Mutants of a minibinder against a PRC-barrel domain-containing protein

The target was a PRC-barrel domain-containing protein from Bacillota, or possibly one domain of it.

Target sequence: MIKASDLRQREIINIADGKRLGFINDLDIDVEEGRIRAIIVPAPVKIFSVFGKGGDYVIPWEKIKKIGSDVILIELSEFTEPKKGI

Starting binder: NPVEDDPNAFRINARVKPELADAFLDMLARVAKLLGYDFYPRIEDVDGEAVISFFIPEDVAFALIMGPDNRYAFIFRDEDGKELAREEFRLN

Folding the sequences together gives this model.
Amino acid sequence: MIKASDLRQREIINIADGKRLGFINDLDIDVEEGRIRAIIVPAPVKIFSVFGKGGDYVIPWEKIKKIGSDVILIELSEFTEPKKGI
Amino acid sequence: NPVEDDPNAFRINARVKPELADAFLDMLARVAKLLGYDFYPRIEDVDGEAVISFFIPEDVAFALIMGPDNRYAFIFRDEDGKELAREEFRLN
């Protein structure tokens, strides 16, 4: 059993590059399969962003390596913003 | 919408088959009545699936328990872990 609201208080850290990605804003679930599909972390808006506003980090559930008391460790080797729709 | 402006609001995006979307929405409405709370549900059809988005407040924890016979339970708890509401349903 996963308490979705409890995940919200943990900071997301990418162990591949040590970056702190922030906190979960959305949780995508598949009800029929009874599983979490992804966690969604908002990204800050940057002046030089191609979209002119921040994108979200969409982190598939299988990329989570460890859920600790204060952090969630993920592993993404290449972490890029969406480029579609520029 | 005050819930969308709340920096502590937490959004759930639930994917269900379209034929089960009404049952899921009915479950959310029953829980909303029990809690005296509005989840502000929205539904979107994405490539033959229904995506139902709704918000939970920070001071309410939520858990989804998945049973073997297509049985599901949403459990809502306060900050101390006390159960506030529980709704069980079956998706077929």

All structures and binding outcomes described here were computed, not measured.

The mutant N13R+L20F was predicted to bind far more weakly than the starting design. In the binder's first strand, Asn13 had hydrogen-bonded to target Asp26 and Asp28, while Leu20, in its first helix, had rested against target Glu32. The mutant could not be placed reliably on the target, and neither mutation could be blamed individually.

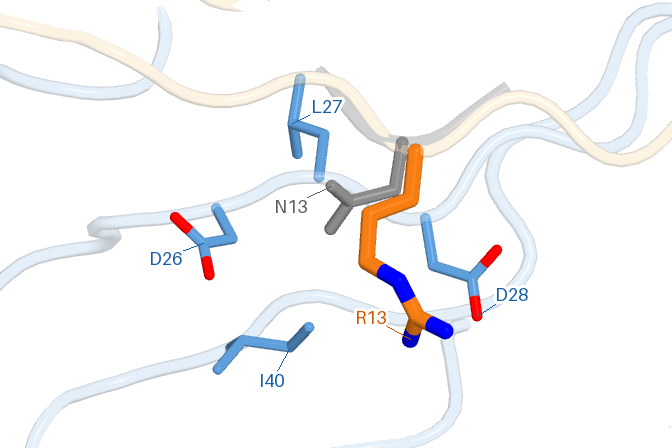
N13R near target Asp26 and Asp28, with the old side chain gray, the new one orange and target residues blue. In every panel, a dashed line is a polar contact in that particular model; a bond that most other predictions lack is treated as absent in the text.

For R15L, the prediction was much worse binding. Binder Arg15, in the first strand, had paired its backbone with target Ile29 and Val31 and lain close to target Arg37. Leucine removed that meeting of positive charges, yet no dependable complex emerged, leaving the loss unexplained.

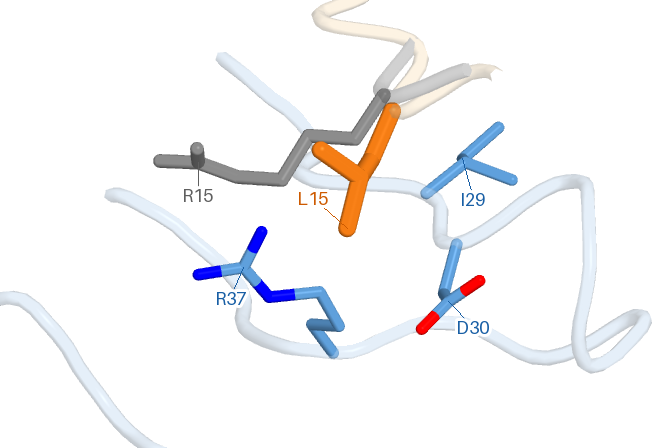
R15L beside target Ile29, Asp30 and Arg37.

Applied to the starting design, A9P was predicted to be neutral. Binder Ala9, in a loop, had only grazed target Asn25, and proline made no consistent contact. New contacts elsewhere brought no evident benefit.

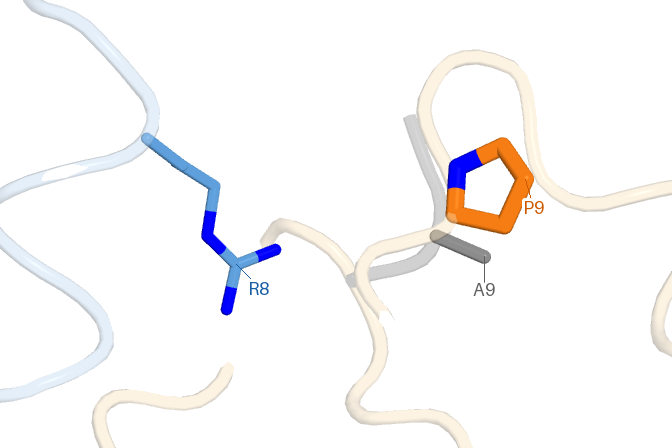
A9P near target Arg8.

With I12V+M66L, predicted binding held steady. In the binder's first strand, the shorter Val12 kept its packing against target Ile29 but no longer reached Leu27. In its fourth strand, Leu66 only brushed target Glu33 and Gly34, where methionine had packed against Gly34. Added packing by binder Phe62, Leu64 and Phe74 may have compensated.

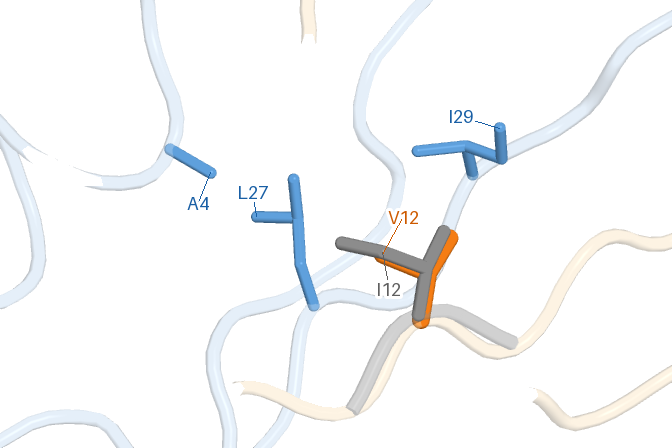
I12V with target Ala4, Leu27 and Ile29.

The mutant L20N was predicted to bind more strongly than the starting design and became the best design so far. Leucine had simply lain against target Glu32, whereas asparagine hydrogen-bonded to it. An amide probably suited this charged loop residue better than a hydrocarbon did. Binder Val16 and Leu64 also gained packing against target Glu32 and Val31, respectively, although binder Phe62 lost a backbone hydrogen bond to target Ala4.

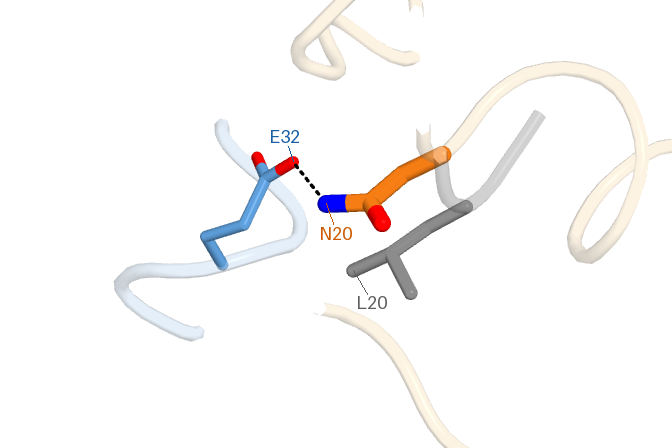
L20N beside target Glu32.

For F10G+E58L, the prediction was essentially no change from the L20N design. Glycine gave up the packing of binder Phe10, in the first strand, against target Ala4, Arg8, Ile24 and Leu27. In a binder loop, Glu58 had scarcely reached target Ser5, whereas Leu58 lay against target Arg8 and made a backbone hydrogen bond to Gln9. The effects may have offset each other.

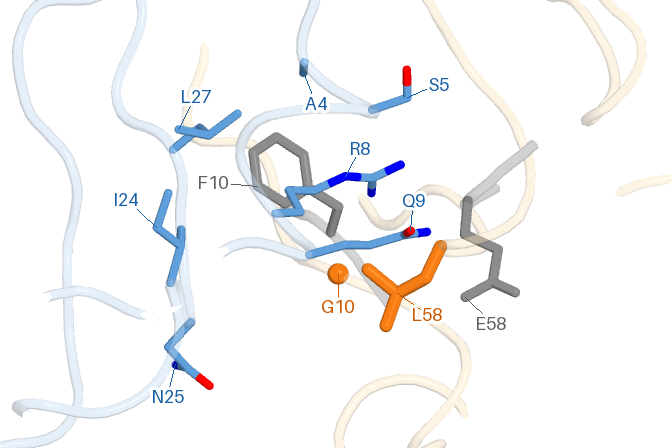
F10G+E58L with target Ala4, Ser5, Arg8, Gln9, Ile24 and Leu27.

Applied to the best design so far, V16R+E58H was predicted to be highly detrimental. Binder Val16, in the first strand, had packed against target Val31 and Glu32, where a long, charged arginine may have fitted poorly. No reliable bound structure was obtained, however, and a contribution from binder His58 could not be excluded.

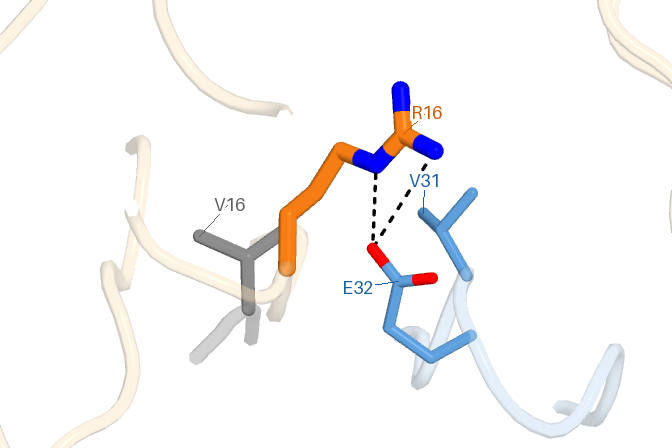
V16R beside target Val31 and Glu32.

With E58Y, predicted binding stayed about level. Tyrosine replaced a marginal contact with target Ser5 by packing against target Arg8. Aromatic rings often pair well with arginine, but this contact gave no apparent advantage.

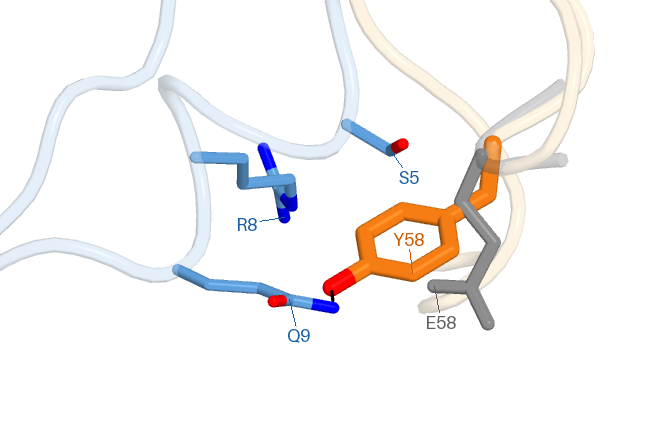
E58Y near target Ser5, Arg8 and Gln9.

The mutant E58Q was predicted to bind about as strongly as the best design so far. Glutamine removed the negative charge and made no lasting target contact, suggesting that the charge mattered little here.

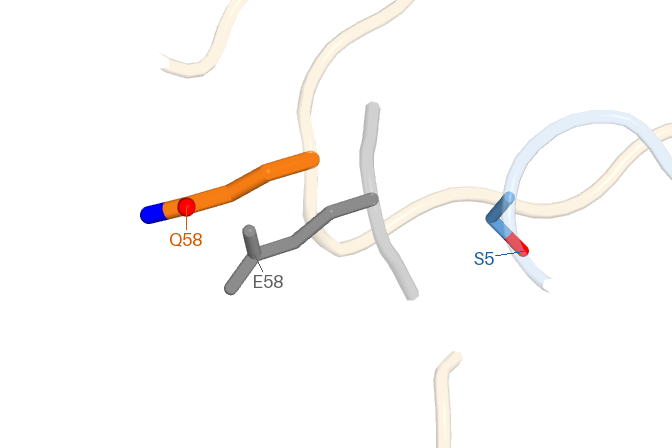
E58Q near target Ser5.

For F10L+R15L, the prediction was better binding, and both mutations were carried forward with L20N. Binder Leu10 still packed against target Ala4, Arg8 and Leu27, and exchanged Ile24 for Asp26. Binder Leu15 kept the backbone pairing and lay against target Asp30 and Arg37, while binder Val60 gained a backbone hydrogen bond with target Ala4. Relief of repulsion from target Arg37 may have helped. Because R15L alone had fared very badly in the starting design, any such benefit apparently depended on F10L, L20N or both.

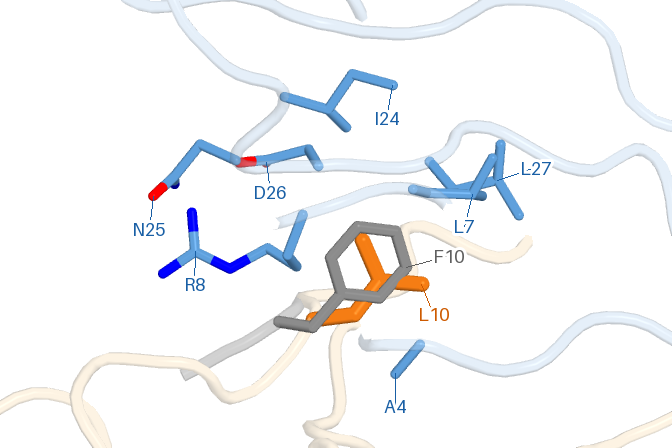
F10L among target Ala4, Arg8, Ile24, Asp26 and Leu27.

Applied to this new design, L15H+E58I was predicted to be neutral. Binder His15 retained the backbone pairing and hydrogen-bonded to target Arg37, and binder Ile58 packed against target Ser5, Arg8 and Gln9. Binder Glu49 also formed a salt bridge with target Arg37. These gains may have been balanced by binder Leu10 losing its packing against target Arg8 and Leu27.

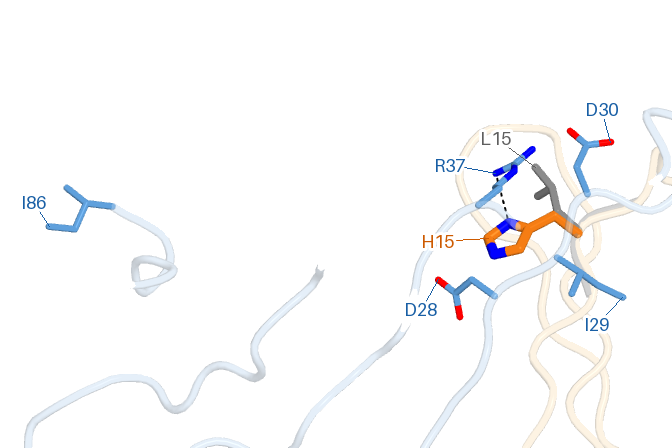
L15H with target Ile29, Asp30 and Arg37.

With M66K+F76L, predicted binding improved, and the mutant became the best design so far. Binder Lys66 kept methionine's packing against target Glu33 and added a hydrogen bond to the backbone of target Glu32. A positive hydrogen-bond donor plausibly suited this acidic loop. Binder position 76, in the fifth strand, had no stable target contact before or after, but an indirect contribution from F76L remained possible.

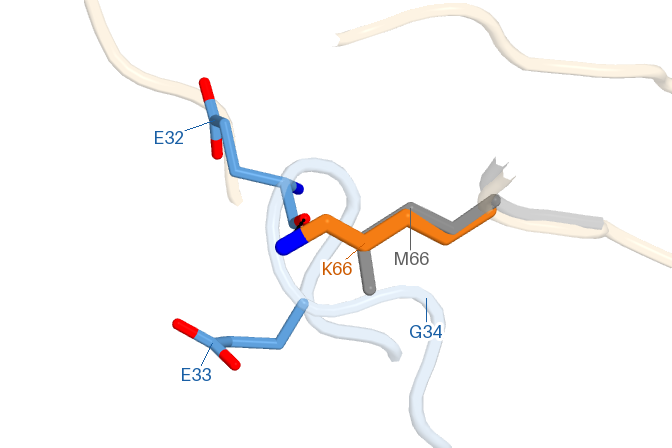
M66K beside target Glu32, Glu33 and Gly34.

The mutant K66P was predicted to bind about as strongly as the best design so far, which retained Lys66. Proline lost the hydrogen bond to target Glu32 and lay against target Gly34 instead. Lysine's bond and charge therefore appeared dispensable, weakening the case that they explained the preceding gain.

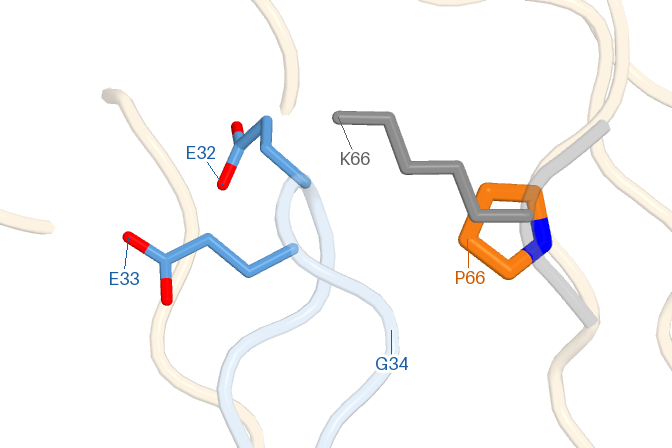
K66P beside target Glu32, Glu33 and Gly34.

For N13R+L15T, the prediction was worse binding. Both binder positions kept their backbone pairing, and Thr15 still packed against target Arg37. Binder Arg13, despite its complementary charge, merely lay against target Asp26, losing asparagine's hydrogen bonds to Asp26 and Asp28. The short amide probably fitted these aspartates better. This agreed with N13R+L20F, although N13R was never tested alone.

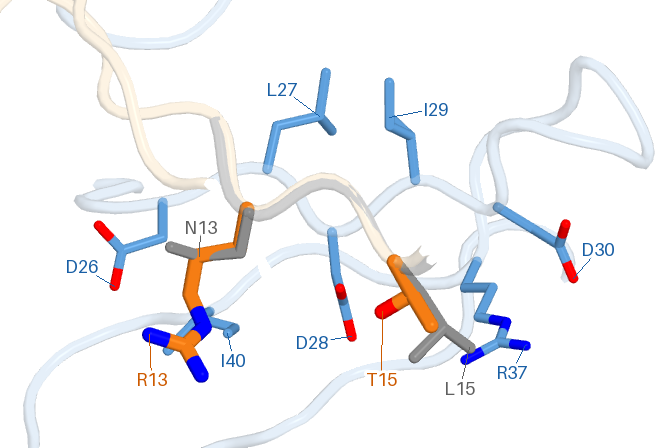
N13R+L15T along target Asp26, Leu27, Asp28, Ile29 and Arg37.

Applied to the best design so far, A14V+F62I was predicted to be strongly detrimental. In the binder's first strand, Val14 packed against target Val31, whereas alanine had met Ile29. In its fourth strand, Ile62 kept a backbone hydrogen bond with target Ile2 but lost the ring's packing against Ile2 and Leu27. Crowding at position 14, reduced hydrophobic contact at position 62, or both could have been responsible.

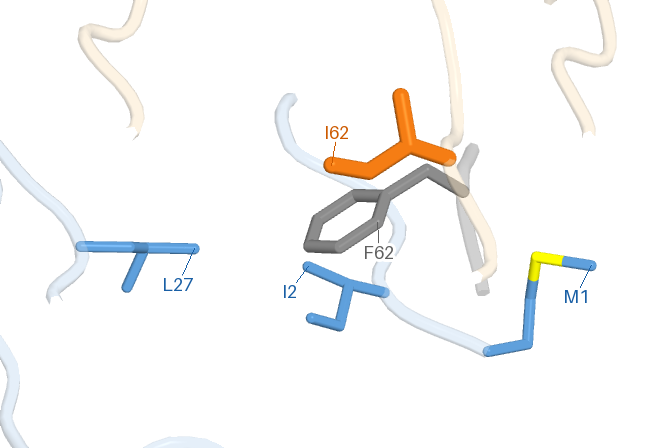
F62I with target Met1, Ile2 and Leu27.

With A14L+F62E, predicted binding deteriorated sharply. Binder Leu14 reached both target Ile29 and Val31, but binder Glu62 only skimmed target Ile2, Lys3 and Ala4, losing phenylalanine's packing and backbone bond. Hydrogen bonds to target Ser5, Arg8 and Glu32 also disappeared. A carboxylate was probably ill suited to this hydrophobic patch, though its effect could not be separated from that of enlarging binder Ala14.

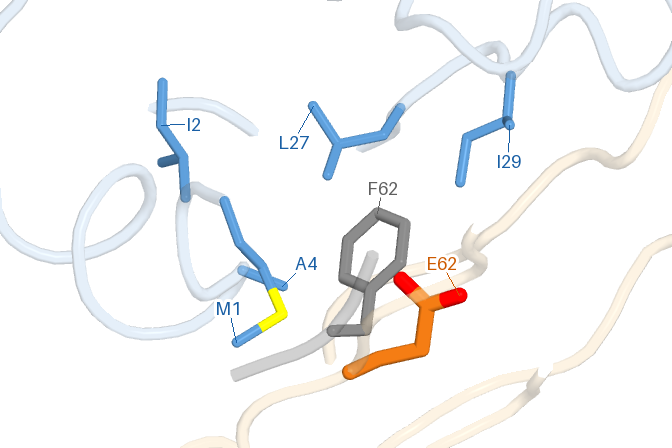
F62E with target Ile2, Ala4, Leu27 and Ile29.

The mutant R77I was predicted to bind more weakly than the best design so far. Both side chains, in the binder's fifth strand, packed against target Met1, so the local contacts did not explain the decline. Farther away, binder Glu58 lost contacts with target Ser5 and Gln9, and binder Lys66 no longer packed against target Glu33.

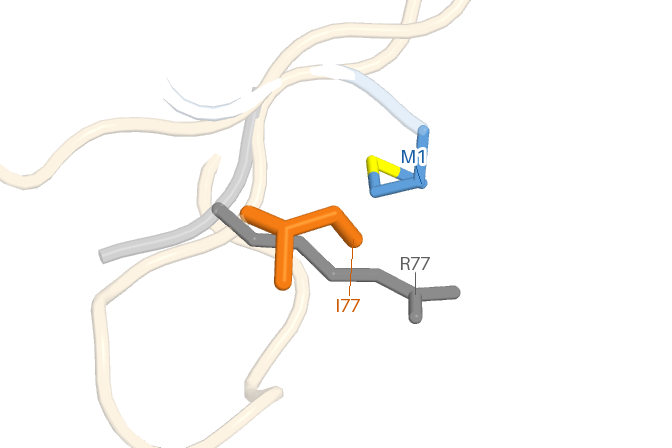
R77I beside target Met1.

The best design overall carried F10L+R15L+L20N+M66K+F76L. Its interface was modelled with confidence, and it was predicted to bind far better than the starting design.

Final binder: NPVEDDPNALRINALVKPENADAFLDMLARVAKLLGYDFYPRIEDVDGEAVISFFIPEDVAFALIKGPDNRYAFILRDEDGKELAREEFRLN

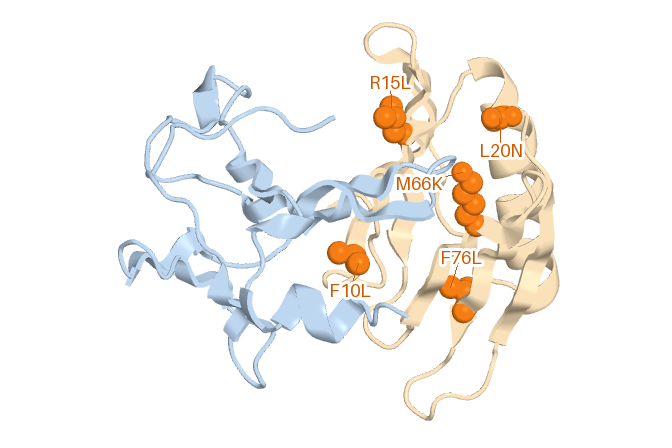
The final complex, with the target pale blue, the binder pale orange and side chains that differ from the start as orange spheres.

Overall, the predictions favored a binder whose first strand paired its backbone, through positions 11, 13 and 15, with target Asn25, Leu27, Ile29 and Val31. Along this strand, binder Arg11 formed a salt bridge with target Asp26, and the amide of binder Asn13 engaged target Asp26 and Asp28. Binder Leu10, Ile12, the small Ala14 and Val16, together with the aromatic Phe62, covered the target's hydrophobic residues. A hydrogen-bonding amide was preferred at binder position 20, facing target Glu32. Leucine or histidine suited position 15, but was seen to do so only alongside Leu10 and Asn20. Lys66 with Leu76 was favored as a pair, although position 66, like positions 9 and 58, tolerated other side chains. The predictions argued against isoleucine at binder position 77 and, on the evidence of paired mutations only, against arginine at 13 or 16, phenylalanine at 20, and enlarging Ala14 while replacing Phe62.